# Mutating a minibinder against a Streptomyces anti-sigma factor antagonist

The target is an anti-sigma factor antagonist from Streptomyces.

Target sequence: MTFIPNPCELRGVHDLPDCTLIALPAEIDFCNAGLLYPLIMSAVTARSDRLRLLVLDLTGTDFMDSQGVRLVEDVRRGLHPRTRIRVVTAPEGVTRRVLELTGARRDVPVYDNLAEALES

Starting binder sequence: SFFFLFFLPDEEINEHIARLLFRAFREVADRVLRNPNPSNEELFEMIRIARKVLLVTARQPKPDREQVMYIIRVFDKLYRRLR

Structure prediction before any mutation:
């Protein structure tokens, strides 16, 4: 049996002047999504009055199920109205296709690389 | 239903096999979800199968939106049963 719970950690948090960049773990599923949400929101809340952009970096995320889609949607809903959200995924990855085909991209823009997500 | 399909290596899964895999998945998932009292072992087995099927389906050259959405909904329903 190979179903092993994923680590419940952010892979990195990087604060830029008007932006916070948060890298997410290799897999997002029922084991970790509920624990990742408060970690993400804690980083955002520490900056909420000044934060204009949150970038979720999923380029290192190789798997996402319904709980991962819910995590992205919940983060979007939890942001202050002045804070925009952008997601970065590998262009051909399973995570990208799950976000596109579930329709999450309608509410959350998805980019091919960090440079694009940071420059818009 | 051909349960062995869920255990084929990725390199043996072409587009035709992927379609058969999804059909088998839908039949098995429907059966598990209609069971009013599935065991936790049945639920975990179904979750493992759903993971495989999602990876195969999302990796196809033109992934079918309806199929991906069905699999995502199955995950959600299975997780609700675990609680």
């Amino acid at each position: 049996m190979t179903f092993i719970p994923n680590p419940c950690e952010l892979r990195g948090v990087h604060d830029l002047p008007d932006c916070t960049l948060i890298a997410l773990p290799a897999e997002i599923d029922f084991c970790n999504a509920g624990l990742l949400y408060p970690l993400i929101m804690s980083a955002v809340t520490a900056r909420s009055d000044r934060l204009r952009l949150l970038v979720l970096d999923l380029t290192g995320t190789d798997f996402m199920d319904s709980q991962g889609v819910r995590l992205v949607e919940d983060v979007r809903r939890g942001l202050h109205p002045r804070t925009r959200i952008r997601v970065v995924t590998a262009p051909e990855g399973v995570t990208r296709r799950v976000l596109e085909l579930t329709g999450a991209r309608r509410d959350v823009p998805v980019y091919d690389n960090l440079a694009e997500a940071l420059e818009s | 239903s051909f349960f062995f399909l869920f255990f084929l290596p990725d390199e043996e899964i072409n587009e035709h096999i992927a379609r058969l895999l999804f059909r088998a998945f839908r039949e098995v998932a429907d059966r598990v979800l209609r069971n009013p009292n599935p065991s936790n072992e049945e639920l975990f087995e179904m979750i493992r199968i759903a993971r495989k099927v999602l990876l195969v389906t999302a990796r196809q050259p033109k992934p079918d939106r309806e199929q991906v959405m069905y699999i995502i909904r199955v995950f959600d329903k299975l997780y609700r049963r675990l609680r």

Every structure and effect on binding here is a computed prediction, presumably a sensible guess, and none has been measured.

## The binder's third and fourth helices

The first variant mutates the binder from R to F at position 51, and predicted affinity is far lower. In the starting design, R51 on helix 3 forms a salt bridge with target E27 and rests against target F63. With F51, no reliable bound arrangement emerges. Phenylalanine could suit an aromatic neighbour but cannot pair with a carboxylate, so the missing positive charge is a likely cause. The starting design remains the incumbent.

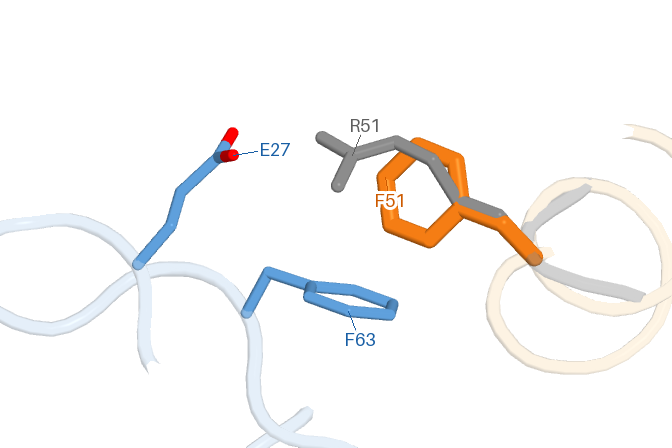
R to F at position 51, overlaid on the earlier design's pose, with the old side chain gray, the new one orange and target E27 and F63 blue. Each close-up shows one of several predicted models, with close polar atoms joined by dashes; the discussion ignores those that don't recur across predictions.

M to Q at position 69, on helix 4, is predicted to improve binding. M69 lies against target T102, whereas Q69 hydrogen bonds to the backbone of target L101. An amide can satisfy an exposed backbone group as methionine cannot, which may explain the gain. Binder R65 also no longer sits near the like-charged target R106, possibly easing repulsion. This variant becomes the incumbent.

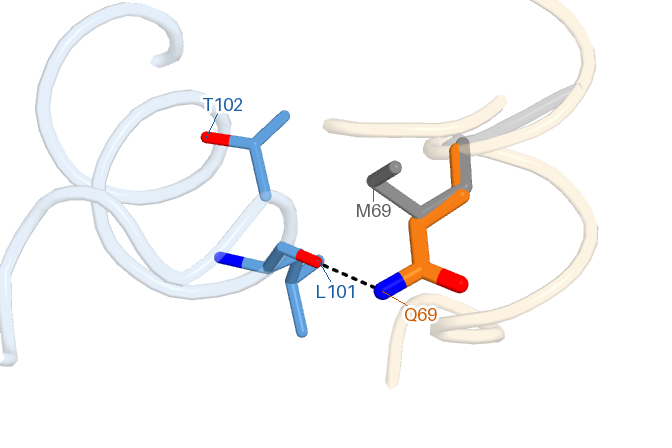
M to Q at position 69, beside target L101 and T102.

With A to L at position 58, on helix 3, predicted affinity is much lower. A58 touches target V94 and makes a backbone hydrogen bond to target R97. L58 keeps that bond but leans on R97 instead of V94, and binder L54 loses contact with target V98. The larger side chain may shift how this design sits, though the contacts alone do not explain so large a drop. A58 stays.

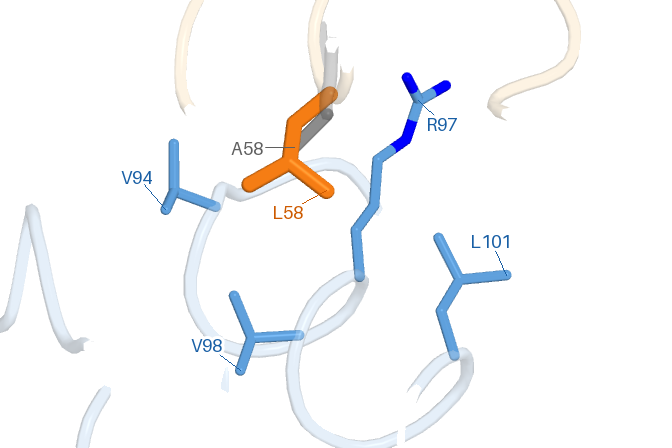
A to L at position 58, with target V94, R97, V98 and L101.

F to W at position 75, on helix 4, is predicted to impair binding severely. F75 lies against target D65, while the tryptophan variant cannot be placed on the target with confidence. The larger ring may fit poorly among its present neighbours, and the mutation is dropped.

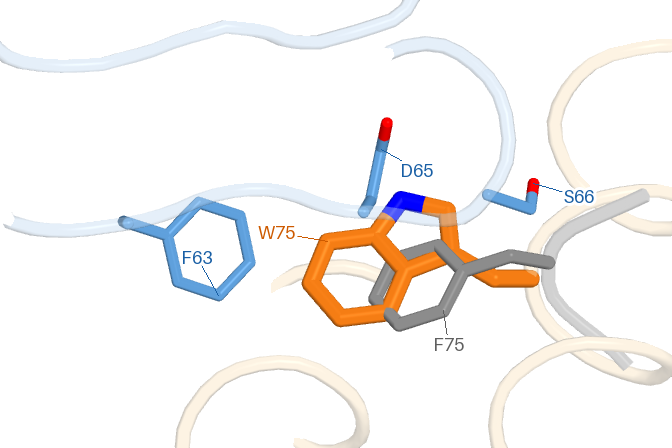
F to W at position 75, near target F63, D65 and S66.

F to M at position 75 gives a far lower predicted affinity too. The ring that meets target D65 is gone, and the complex becomes uncertain. A flexible chain is perhaps a poor substitute for a flat aromatic face, even though both are hydrophobic. The incumbent keeps F75.

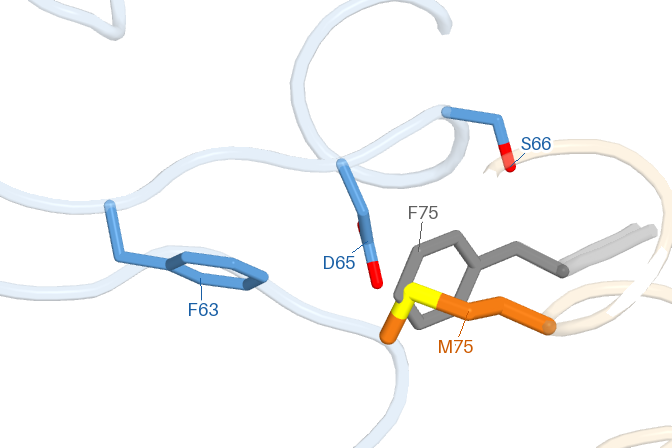
F to M at position 75, near target F63, D65 and S66.

One helical turn along, Y to K at position 79 is predicted to impair binding greatly. Y79 nestles against target F30, D65 and Q67 and hydrogen bonds to D65. Lysine might seem a natural partner for that aspartate, yet the variant has no dependable binding mode. The site probably favors tyrosine's combination of ring and hydroxyl, and Y79 is retained.

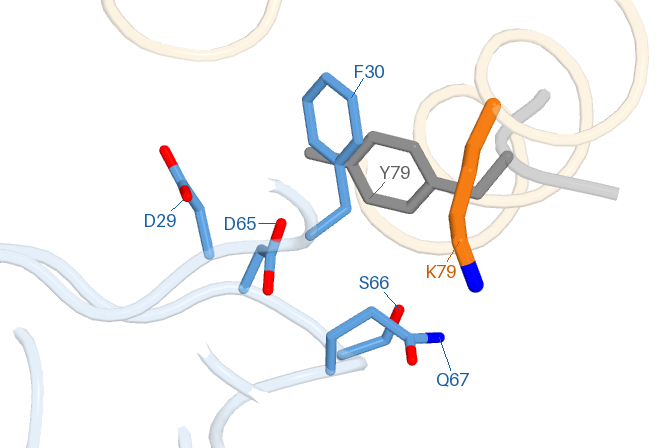
Y to K at position 79, with target F30, D65 and Q67 among the residues shown.

## Binder positions outside the contact surface

Predicted affinity is higher with N to P at position 14. Neither residue makes lasting contact with the target from this loop, so contacts do not explain the gain. Proline restricts the backbone and might steady the binder's fold. The new incumbent carries P14 and Q69.

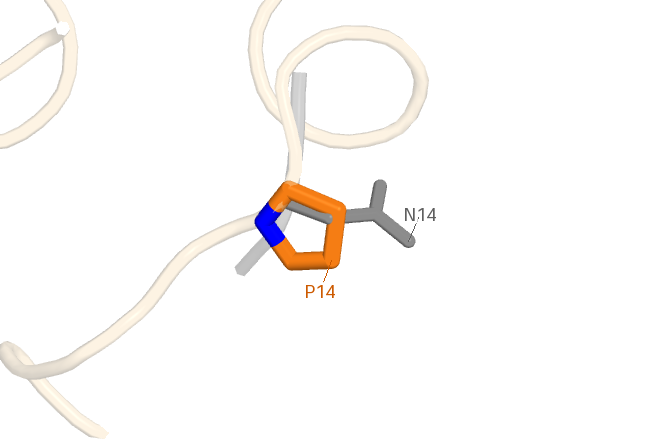
N to P at position 14, with no target residue near enough to draw.

F to W at position 4, on helix 1, leaves predicted affinity essentially unchanged. Neither ring steadily engages the target, which fits a neutral result. The incumbent stands.

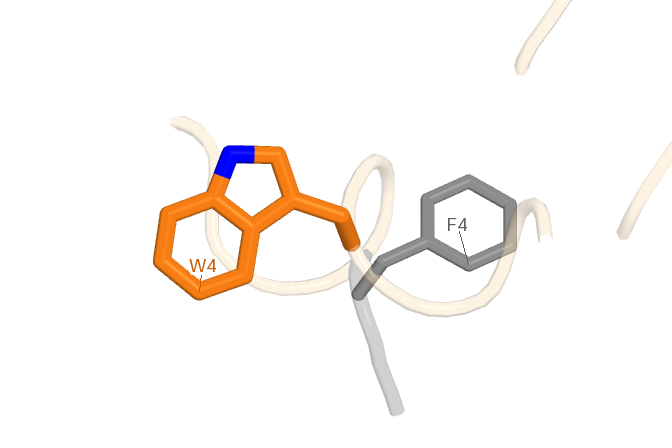
F to W at position 4, with no target residue near enough to draw.

## Around target S66 and the flanking contacts

The next variant combines I to M at position 72 with F to W at position 75, and is predicted to improve binding. In the incumbent, I72 touches target D65, S66, V98 and T102. M72 gives up D65, keeps the rest and reaches target V69. W75 covers target F63 and S66 as well as D65. Nearby, binder D76 trades a backbone hydrogen bond with target S66 for side-chain bonds to S66 and Q67, while binder A58 loses touch with target V94.

Tryptophan alone is strongly disfavored in the earlier design, so a plausible reading is that flexible, unbranched methionine makes room for it. However, M72 is untested alone and P14 has arrived in the meantime, so neither mutation can take separate credit. Both enter the incumbent.

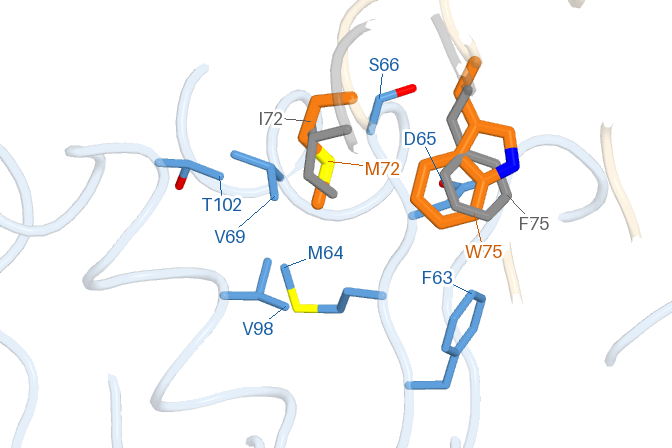
I to M at position 72 and F to W at position 75, with target F63, D65, S66, V69, V98 and T102.

Pairing F to Y at position 44 with D to G at position 76 makes predicted affinity far lower. Binder F44, on helix 3, contacts target F3, and binder D76, on helix 4, bonds to target S66 and Q67. The variant yields no trustworthy complex. Glycine removes those side-chain bonds and tends to loosen helices, while tyrosine adds a hydroxyl to a nonpolar contact. Either could be responsible, and neither is kept.

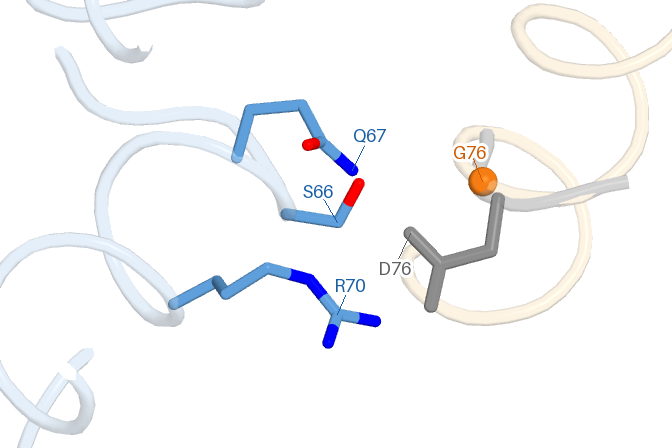
D to G at position 76, overlaid on the earlier design's pose, with target S66, Q67 and R70.

D to L at position 76 is predicted to impair binding. Leucine still touches target S66 but cannot make aspartate's hydrogen bonds to S66 and Q67. Because leucine suits a helix well, the loss points to a preference for a polar partner at this patch. D76 stays.

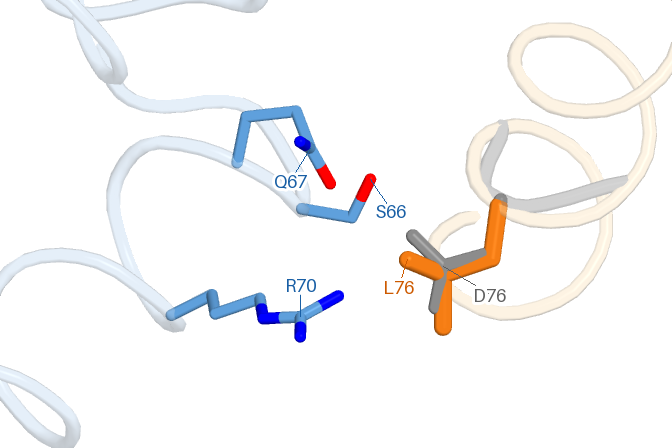
D to L at position 76, facing target S66, Q67 and R70.

## Across the target face from V94 to E27

A to L at position 58, now made in the current incumbent, has little effect on predicted affinity. Here A58 offers only its backbone hydrogen bond to target R97. L58 preserves this and adds contact with target V94, but binder R59 loses V94 and binder L54 loses target F63 and V98. Gains and losses may roughly cancel, whereas in the earlier design the same mutation forfeits its V94 contact. A mutation's cost evidently depends on its surroundings. The incumbent keeps A58.

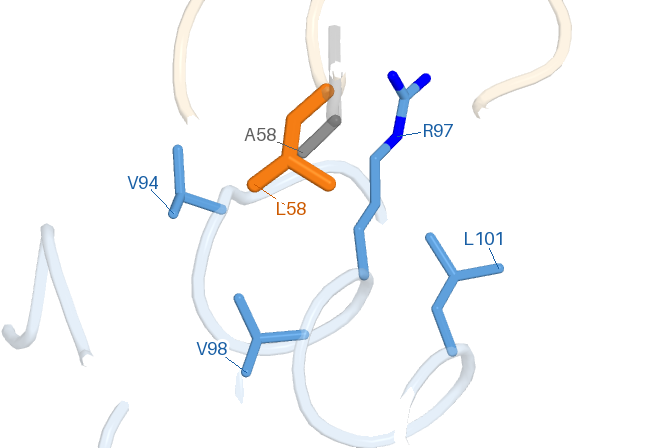
A to L at position 58, beside target V94, R97, V98 and L101.

Together, R to F at position 51 and M to V at position 72 are predicted to impair binding heavily. In the incumbent, R51 engages target E27 and F63, and M72 spans target S66, V69, V98 and T102. The variant's placement is unresolved. Losing the salt bridge may be enough, given the earlier result for F51, so the effect of the short, branched valine is unknown. Both mutations are discarded.

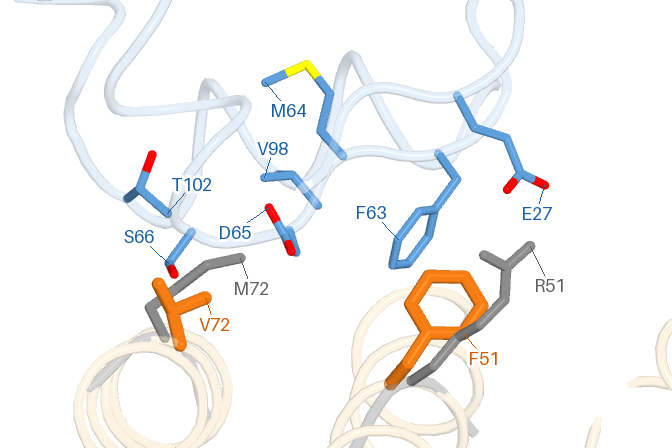
R to F at position 51 and M to V at position 72, overlaid on the earlier design's pose, with target E27, F63, S66, V98 and T102.

For P to E at position 61 with W to N at position 75, predicted affinity is much lower. Binder P61, in a loop, has no persistent target contact, and E61 only grazes target R97. N75 still meets target D65 and S66 and hydrogen bonds to the serine's side chain and backbone. It no longer reaches target F63, however, and binder D76 loses its bond to S66. The new bonds may not repay the lost aromatic packing, although removing the loop proline could also contribute. The incumbent is unchanged.

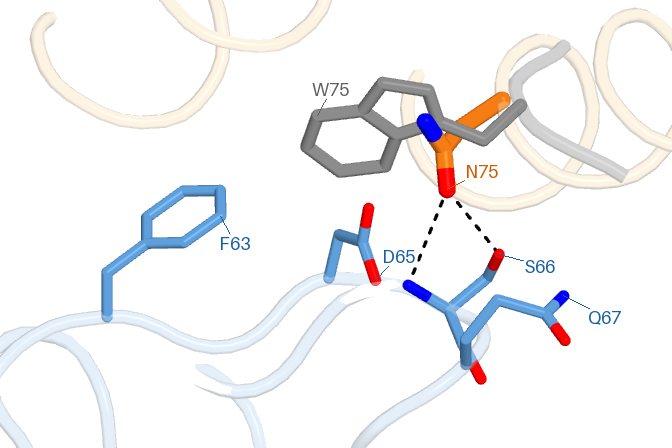
W to N at position 75, with target F63, D65, S66 and Q67.

R to E at position 51 is predicted to impair binding sharply. An acid replaces the arginine that pairs with target E27 and lies along target F63, and no convincing bound structure results. Repulsion from E27 is plausible, and both this variant and F51 suggest that arginine's charge matters. R51 remains.

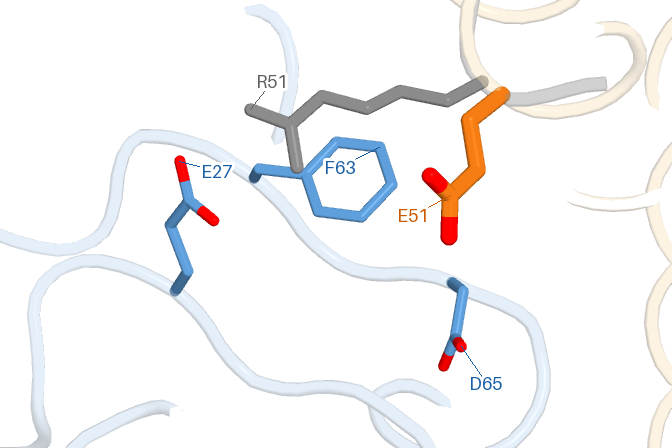
R to E at position 51, overlaid on the earlier design's pose, with target E27, F63 and D65.

Combining R to W at position 59 and M to S at position 72 gives far lower predicted affinity. Binder R59, on helix 3, rests on target V94, while M72 fills the space by target S66, V69, V98 and T102. How the variant would sit is unclear. Small, polar serine may leave that space unfilled, or tryptophan may crowd V94. The effects cannot be separated, and neither mutation is adopted.

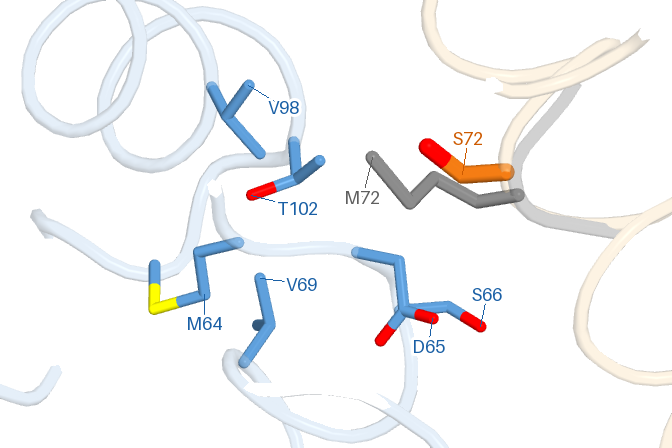
M to S at position 72, with target S66, V69, V98 and T102 among the residues shown.

## The whole interface

The best design carries N to P at position 14, M to Q at position 69, I to M at position 72 and F to W at position 75. Its predicted affinity is far higher than that of the starting design, and its interface is modelled with confidence.

Final binder sequence: SFFFLFFLPDEEIPEHIARLLFRAFREVADRVLRNPNPSNEELFEMIRIARKVLLVTARQPKPDREQVQYIMRVWDKLYRRLR

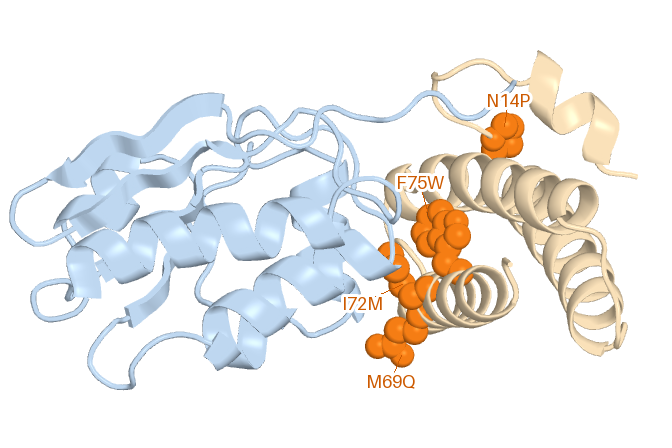
The final complex, with the target pale blue, the binder pale orange and side chains that differ from the start as orange spheres.

The predictions favor a binder that meets this target through helices 3 and 4. They favor arginine at position 51, opposite target E27, and a flexible hydrophobic M72 together with an aromatic W75 across the surface from target F63 to T102. The preferred polar contacts are Q69 to the backbone of target L101, D76 to target S66 and Q67, and Y79 to target D65, with its ring against target F30. Binder L54, L55, P63 and V68 add nonpolar contact around target V94, V98 and L101, though no variant tests them. Away from the interface, proline is favored at position 14.

The predictions argue against phenylalanine or an acid at position 51, giving up the rings at 75 and 79, and replacing the hydrogen bonds at 76 with a nonpolar side chain. Extra bulk needs judging in context: leucine at 58 is neutral at best, and tryptophan at 75 is favored only in the design that also has methionine at 72.